Interviewer: The target is the mini-circle protein from the Terrabacteria group: MSDFPDGTADELELHLRWLAFLRGAVLRKAAGITDEQSRWRPDGKLLPLIGLVNHLTNVERRWIDGGMLGGPAGKSEDEYTPGPELTIDAACTAYRERAAVTDAAVRELHDLTTPCRWGDNTDLRFVLLHLINETARHAGHADAVRELLDGTTGE

The starting minibinder is: SEELERRIRRLVAESRELIAEARREYARTGDAGERFRELERAADENFARLRALASDGEGRERVDRQRQFTLMLIMDDPGYDAAAARSQ

The predicted pose of the binder on its target:
């Protein structure tokens, strides 16, 4: 998992380094727990760790495969509360696999000004910032849920 | 056309206001999933009507770009799944 990123003059790689760091923060909070713990919702209100991982996997797919590449952008109904057939280990594996697909697609596109198919004045830079923002917010959610679950702190 | 573009901008602005209202409801009550799903359906229908008014492929593409962006804003919101999340 990634530590705090080093700087680089390569803007595209800098975005990918920040995204990788934040994905690592999420994955560290989803590590070492049981499937039951991964579905636990503090106070019945916060979203479960498995849901945060599953959601982030799908956000990357929608915006990269859909927004940048023109593929399907559908959302499954229970994205935040996936059924019992998805284990936390499988969700984390899928997220790591998605990360590799995302990064390869971003490097293949190469040009941060490549237009996104959605909205006005949107491009690969916009999409990467959105993914960084989504991942950072949910890393904060994962921190809170994990601390409530077993007292684990830190990124 | 400029008329189509004005209609698109108006629909986008209206959709964003409704999304903001749904977000405030979610923050206040913890439950706005039905509101978000109604917004998705209404947005999809309204953009389909604008798409039908477009006279060429460029106009249809402009509608489709805004439709997809608006739908993603709605569906990426945590409030969209709130009812399903609450049932766990």
């Amino acid at each position: 998992m990634s530590d705090f990123p080093d700087g680089t003059a390569d803007e595209l790689e800098l975005h990918l380094r920040w995204l990788a760091f934040l994905r690592g923060a999420v994955l560290r909070k989803a590590a070492g727990i049981t499937d039951e713990q991964s579905r636990w919702r503090p106070d019945g209100k916060l979203l479960p760790l498995i849901g945060l991982v599953n959601h982030l996997t799908n956000v990357e797919r929608r915006w990269i495969d859909g927004g940048m590449l023109g593929g399907p952008a559908g959302k499954s109904e229970d994205e935040y509360t996936p059924g019992p057939e998805l284990t936390i280990d499988a969700a984390c594996t899928a997220y790591r696999e998605r990360a590799a697909v995302t990064d390869a697609a971003v490097r293949e596109l190469h040009d941060l000004t490549t237009p996104c198919r959605w909205g006005d004045n949107t491009d690969l830079r916009f999409v990467l910032l959105h993914l960084i923002n989504e991942t950072a917010r949910h890393a904060g959610h994962a921190d809170a849920v994990r601390e409530l679950l077993d007292g684990t702190t830190g990124e | 056309s400029e008329e189509l573009e004005r209609r698109i901008r108006r629909l986008v602005a209206e959709s964003r206001e409704l999304i903001a209202e749904a977000r405030r409801e979610y923050a206040r009550t913890g439950d706005a999933g039905e509101r978000f799903r109604e917004l998705e359906r209404a947005a999809d229908e309204n953009f389909a009507r604008l798409r039908a008014l477009a006279s060429d492929g460029e106009g249809r593409e402009r509608v489709d770009r805004q439709r997809q962006f608006t739908l993603m804003l709605i569906m990426d919101d945590p409030g969209y799944d709130a009812a399903a999340a609450r049932s766990q």

All structures and binding outcomes here are computed predictions, with no assay behind them.

The first trial makes Gln68→Met in the binder's third helix and Ala84→Asn in the loop after it. What happens?

Designer: The pair scores level with the starting design, which remains the incumbent. Methionine rests against the target's Trp118 just as glutamine does. Asn84 reaches the target's Tyr80, and binder Asp76 gains a hydrogen bond to target His130, but these additions bring no clear advantage.

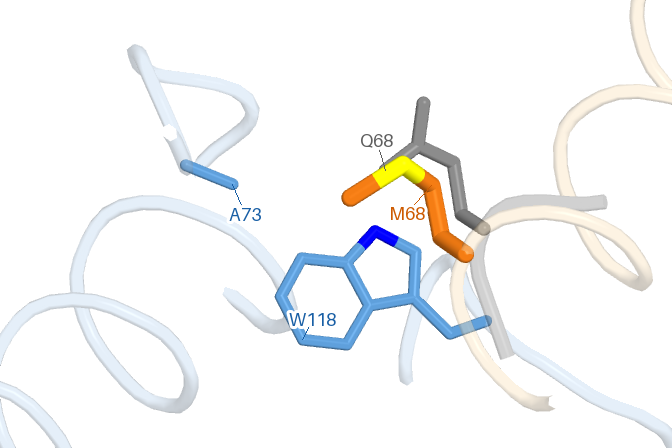
Gln68→Met, with the old side chain gray, the new one orange, and target Ala73 and Trp118 blue. Here and below, any dashes link polar atoms that lie close in one sampled model; the text follows the consensus of the predictions, so the two can differ.

Interviewer: What about Gln88→Glu, at the binder's C-terminus?

Designer: It is predicted to be harmless, but is not kept. Glutamine only grazes the target's Thr81, and glutamate finds no lasting partner for its charge.

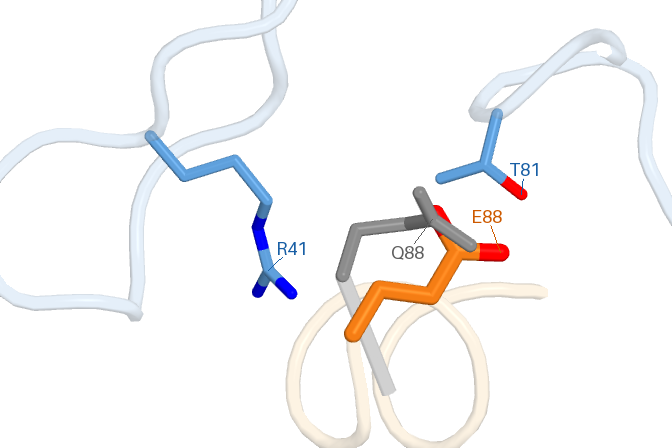
Gln88→Glu, shown with target Arg41 and Thr81.

Interviewer: And Ala84→Ser, in the binder's loop?

Designer: That ties with the incumbent, so alanine stays. Alanine brushes the target's Asp78 and Thr81, while serine, despite its hydroxyl, settles against nothing on the target.

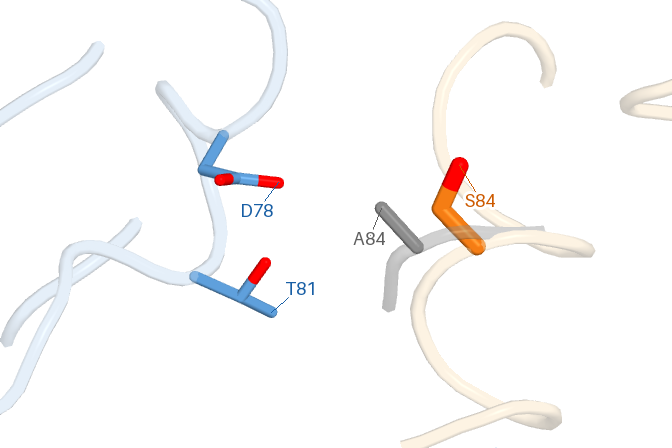
Ala84→Ser, shown with target Asp78 and Thr81.

Interviewer: How does Ala85→Pro fare, one residue along?

Designer: It scores about the same and is set aside. Alanine's faint contacts with target Arg41 and Thr81 give way to a backbone hydrogen bond with Arg41, while the binder's Tyr80 leaves the target's Lys75. The gain and loss may cancel.

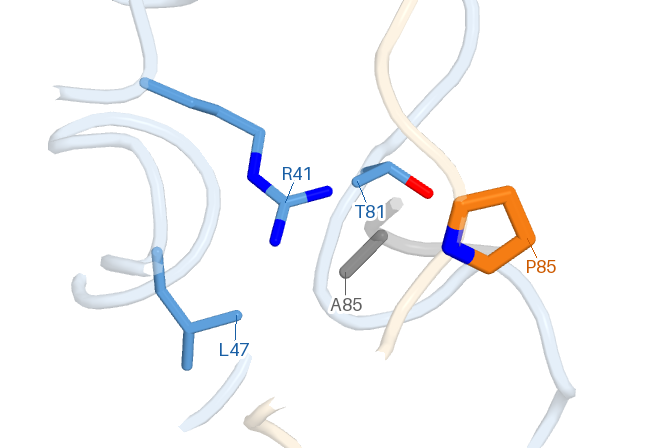
Ala85→Pro among target Arg41, Leu47 and Thr81.

Interviewer: What does Met75→Tyr do, late in the binder's third helix?

Designer: It is predicted to bind better and becomes the incumbent. Both residues lie against the target's Lys75, although the backbone hydrogen bond to it disappears. Elsewhere, hydrogen bonds form from the backbone of binder Thr29 to target Lys45, and from binder Asp76 to target His130. A flat, rigid ring may give the lysine's hydrocarbon stem a better surface than flexible methionine does.

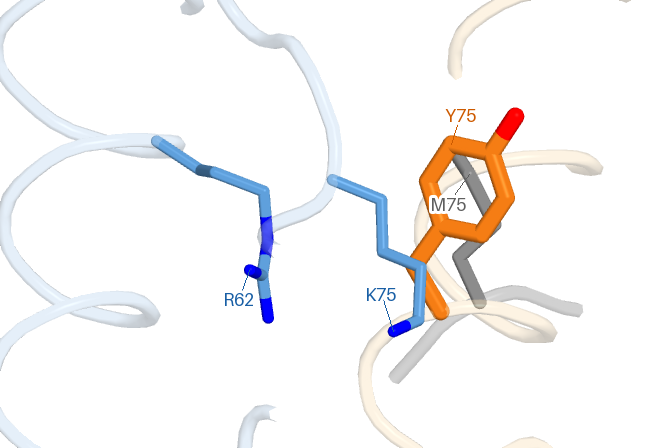
Met75→Tyr beside target Arg62 and Lys75.

Interviewer: Suppose Tyr26→Thr in the first helix comes with Pro78→Phe in the loop?

Designer: That design scores below the incumbent and is dropped. Binder Pro78 nestles against target Leu47 and Tyr80, and binder Tyr26 skims target Lys45 and Leu47. Neither replacement holds a contact, and the binder shifts on the target, losing backbone hydrogen bonds through its Thr29 and Asp76. Proline's rigidity may help shape the loop, but either change could be responsible.

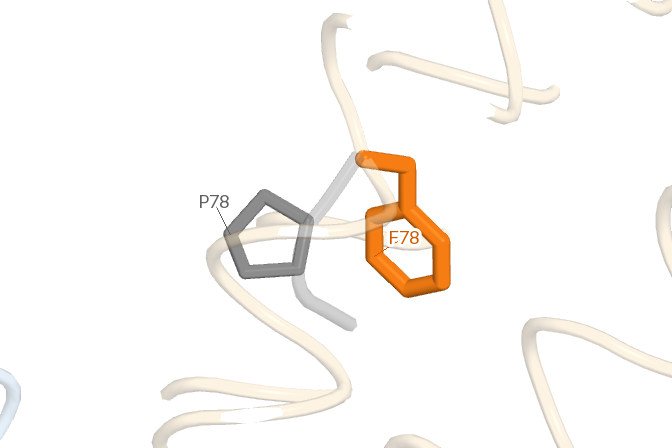
Pro78→Phe, with the old binder laid onto the new pose and no target residue near enough to draw.

Interviewer: What comes of Phe69→Thr with Asp76→His, both in the third helix?

Designer: They are predicted to be very harmful, and the incumbent stands. Binder Phe69 normally sits among the target's Trp63, Trp118, Gly119 and Phe126. Binder Asp76 forms a salt bridge with target Arg62 and hydrogen bonds with Trp63 and His130. With both replaced, the binder cannot be placed reliably. Losing the aromatic packing, the charge pairing or both could explain it.

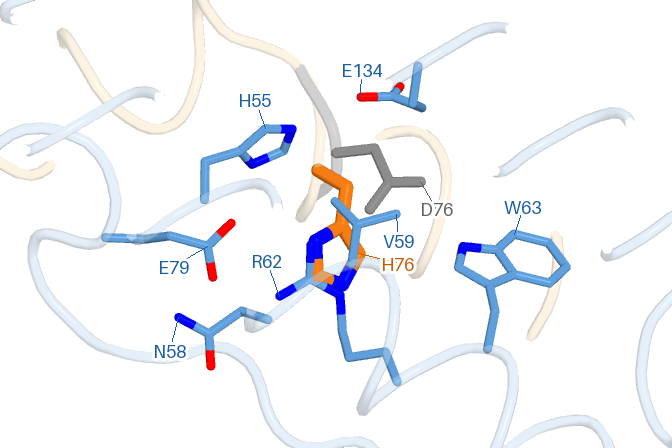
Asp76→His, laid onto the earlier design's pose, with target residues including His55, Val59, Arg62, Trp63 and Glu134.

Interviewer: How about Met72→Leu in that helix, together with Asp81→Leu in the loop?

Designer: The variant is predicted to bind worse, so neither is kept. Leu72 retains methionine's contacts with target Trp63 and Trp118 but loses Arg62 and Ala73. Leu81 still leans on the target's Tyr80, but its side chain cannot make aspartate's hydrogen bonds to the backbone of target Glu79 and Tyr80. Branched leucine may fit poorly at either site; this trial cannot say which.

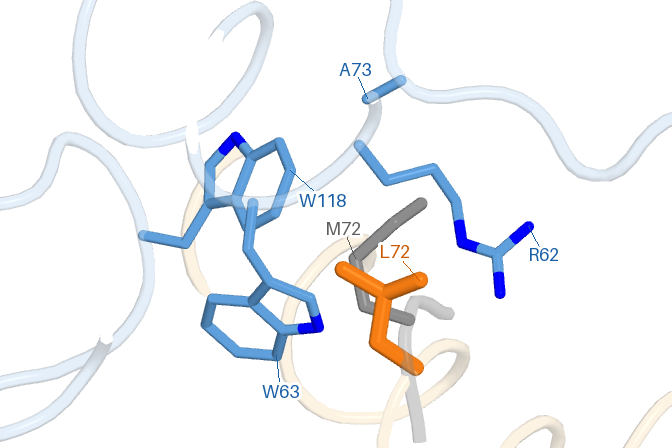
Met72→Leu among target Arg62, Trp63, Ala73 and Trp118.

Interviewer: And Asp77→Glu, just past the helix?

Designer: It is predicted to be neutral, and aspartate stays. Either acid only grazes the target's Tyr80, so the extra length seems to offer nothing. Binder Thr29 loses its hydrogen bond to target Lys45 at no evident cost.

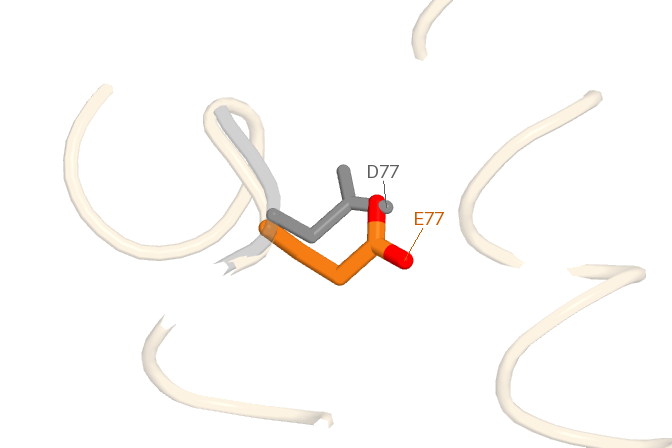
Asp77→Glu, with no target residue close enough to show.

Interviewer: What happens with Gln88→Lys at the binder's tip?

Designer: It scores alongside the incumbent and is not adopted. In the incumbent, Gln88 hydrogen-bonds to the target's Asp78. Lysine could in principle pair with that acid, but makes no stable contact. With neither charge making a difference, this end appears to contribute little.

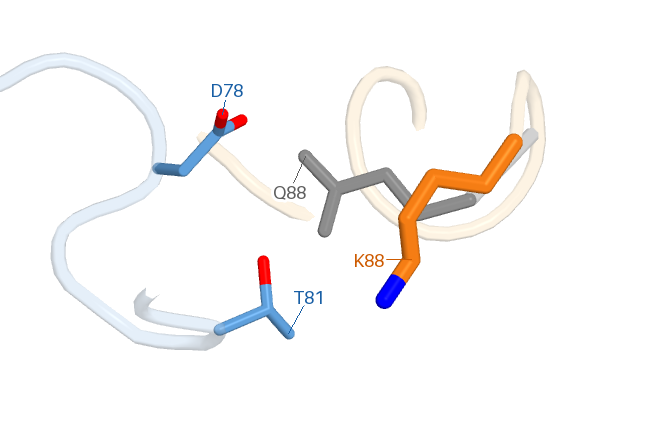
Gln88→Lys, shown with target Asp78 and Thr81.

Interviewer: What of Tyr80→Gln in the binder's loop?

Designer: The change is predicted to be harmless, and the incumbent is unchanged. Tyrosine lies against the target's Lys75, whereas glutamine hardly reaches it, and binder Thr29 again loses its hydrogen bond. The ring seems dispensable in this design.

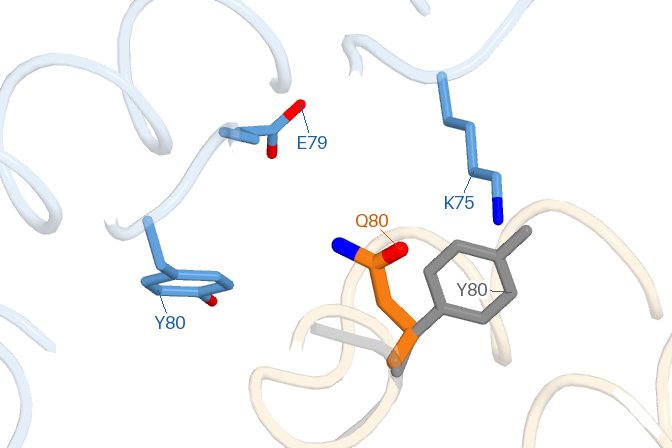
Binder Tyr80→Gln with target Lys75, Glu79 and Tyr80.

Interviewer: And Tyr80→Phe with Ala82→Ser, in the same loop?

Designer: Together they score above the incumbent, and both carry forward. Phe80 keeps the contact with target Lys75, while position 82 has no lasting target contact before or after. Binder Tyr75 and Asp77 gain backbone hydrogen bonds to the target's Tyr80, though binder Thr29 loses its bond. The loop may settle more favorably, but neither change can take the credit alone.

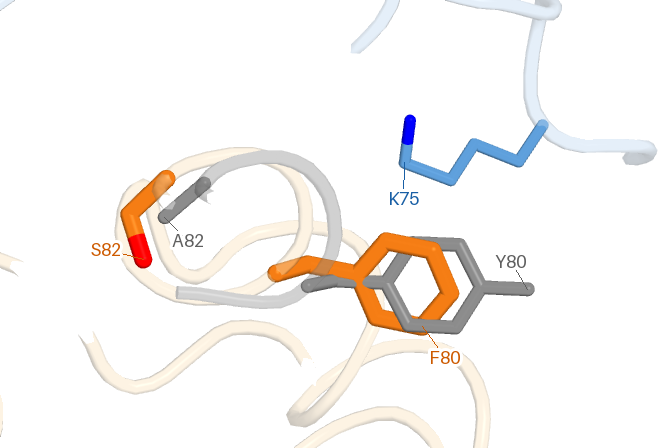
Tyr80→Phe and Ala82→Ser, shown with target Lys75.

Interviewer: Back in the third helix, what does Met72→Ala do?

Designer: It is predicted to be helpful and joins the incumbent. Alanine still touches target Trp63 and Trp118 but gives up Arg62, which the binder's Tyr75 now meets. Perhaps the small side chain lets the tyrosine and arginine come together. That would fit the earlier leucine, which is bulkier and gives up Arg62 without that compensation.

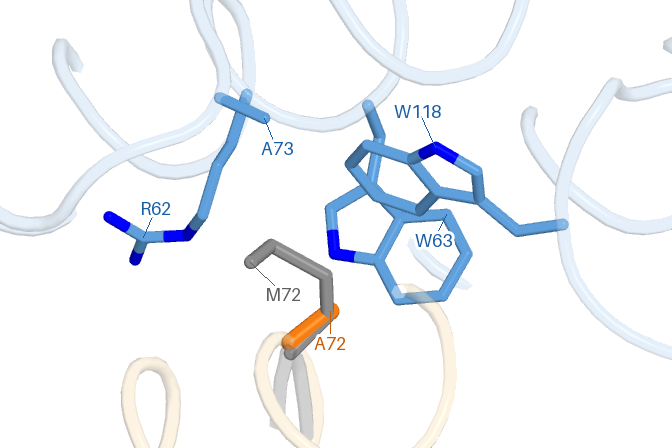
Met72→Ala among target Arg62, Trp63, Ala73 and Trp118.

Interviewer: How does Phe69→Ser fare, a helical turn away?

Designer: It scores far below the incumbent and is discarded. Without the ring against target Trp63, Trp118, Gly119 and Phe126, no dependable arrangement of the complex emerges. This change stands alone, so it shows that Phe69 itself matters to the prediction. A small polar side chain, whether serine or the earlier threonine, probably cannot fill this aromatic patch.

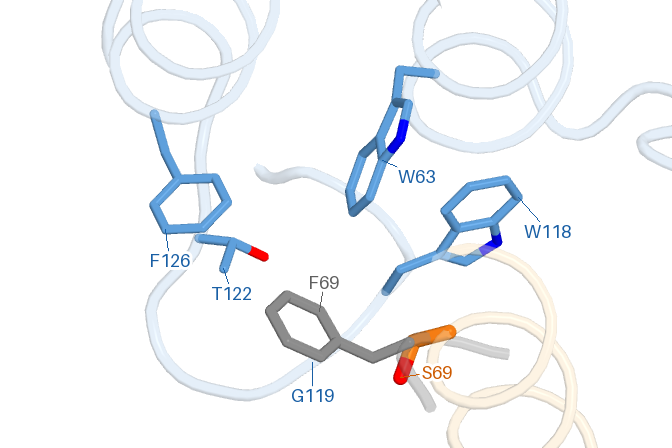
Phe69→Ser with target Trp63, Trp118, Gly119, Thr122 and Phe126.

Interviewer: What about Thr70→Ile in the third helix, plus Asp81→Gly in the loop?

Designer: This design is predicted to bind better and takes over as incumbent. Position 70 stays clear of any steady target contact. Binder Asp81 has a salt bridge with target Lys75 and hydrogen bonds to the backbone of target Glu79 and Tyr80; glycine trades these for a backbone hydrogen bond to target Arg41. Binder Asp76, Pro78 and Phe80 also gain contacts with target Val59, His138 and Tyr80, respectively. Glycine may let the loop bend as aspartate and leucine cannot, or isoleucine may steady the helix. Their effects are not separated.

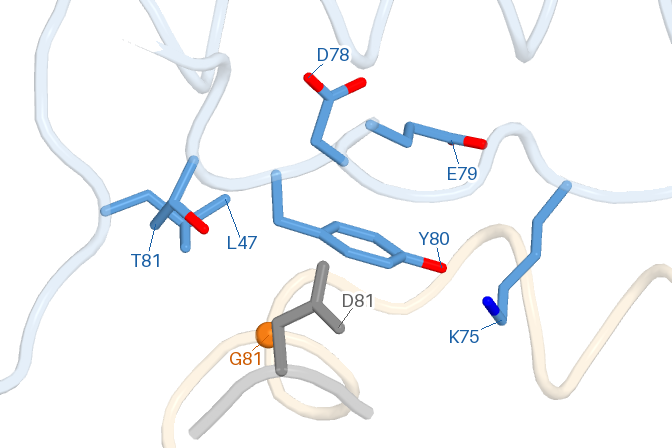
Asp81→Gly with target Leu47, Lys75, Asp78, Glu79, Tyr80 and Thr81.

Interviewer: And Tyr75→Asp in the binder's third helix?

Designer: Predicted binding is far worse, so tyrosine stays. Aspartate still touches the target's Arg62 and Lys75 and keeps the backbone hydrogen bond to its Tyr80, but misses its Gly74. Binder Pro78 also parts from target Leu47, and binder Gly81 from target Arg41. An acid looks attractive beside two positive residues, yet this site seems to need a broad surface more than an opposite charge.

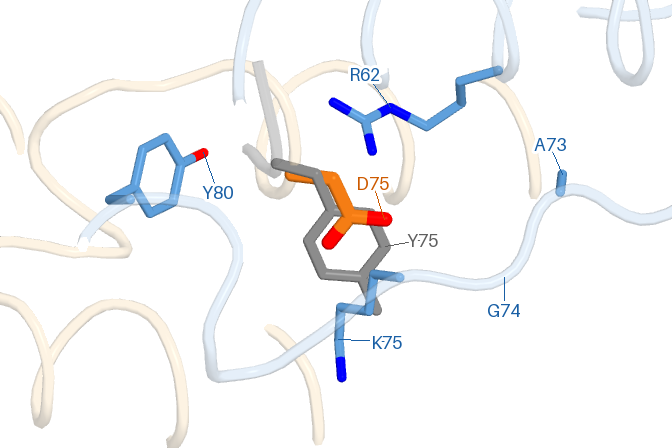
Tyr75→Asp among target Arg62, Ala73, Gly74, Lys75 and Tyr80.

Interviewer: What follows from Arg65→Val with Ala72→Gly, in the same helix?

Designer: The pair scores far below the incumbent and is not kept. Binder Arg65 hydrogen-bonds to the backbone of target Cys116, Arg117 and Gly119, whereas valine merely rests against Arg117 and Trp118. Gly72 loses target Trp63 and scarcely meets Trp118. Binder Gln66 also lets go of target Gly119 and Asp120, and binder Phe69 of target Phe126. Lost hydrogen bonds, lost packing and glycine's tendency to loosen helices could all contribute.

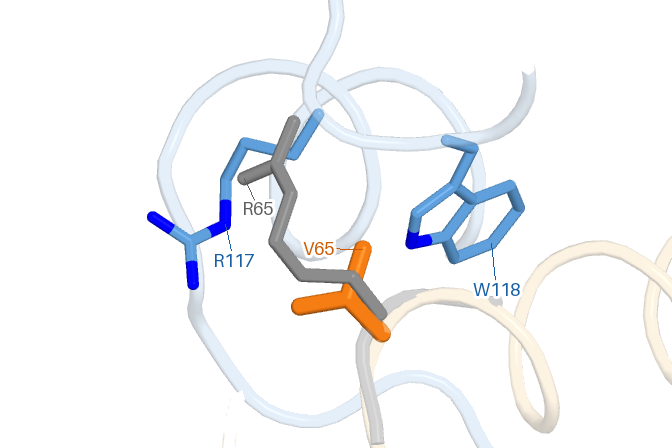
Arg65→Val beside target Arg117 and Trp118, with the old binder laid onto the new pose.

Interviewer: Which design is best overall?

Designer: The one carrying Thr70→Ile, Met72→Ala, Met75→Tyr, Tyr80→Phe, Asp81→Gly and Ala82→Ser. It scores far above the start, and its interface is predicted with confidence.

Its sequence is: SEELERRIRRLVAESRELIAEARREYARTGDAGERFRELERAADENFARLRALASDGEGRERVDRQRQFILALIYDDPGFGSAAARSQ

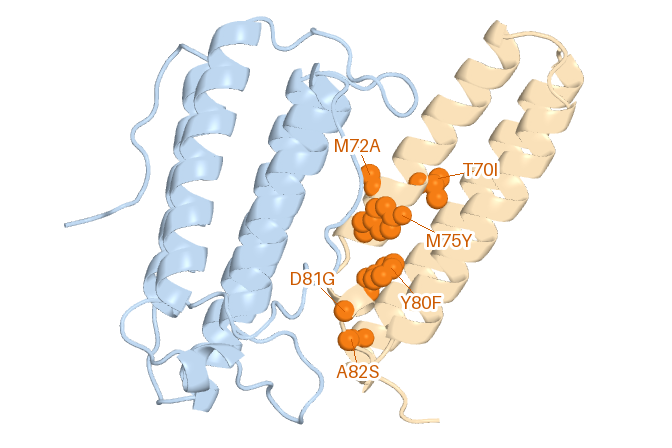
The whole final complex, with the target pale blue, the binder pale orange, and side chains that differ from the start as orange spheres.

Interviewer: So what does this target want from a binder?

Designer: The predictions favor an interface carried by the binder's third helix and the loop after it. Single changes give the clearest evidence: phenylalanine at 69 against target Trp63, Trp118 and Phe126, a small alanine at 72 beside those tryptophans, and tyrosine at 75 across target Arg62, Gly74 and Lys75.

Polar contacts flank that core. Binder Arg65 and Gln66 hold the target's loop from Cys116 to Asp120, and binder Asp76 meets target Arg62, Trp63 and His130. These look worth keeping, though none is changed alone. In the binder's loop, the favored design has proline at 78 and phenylalanine at 80 for packing, and flexible glycine at 81. The changes tried at 77, 84, 85 and 88 matter little.

The predictions argue against a small polar residue at 69 or aspartate at 75. Less certainly, since the changes come in pairs, they also disfavor valine at 65, leucine or glycine at 72, histidine at 76, phenylalanine at 78 and leucine at 81.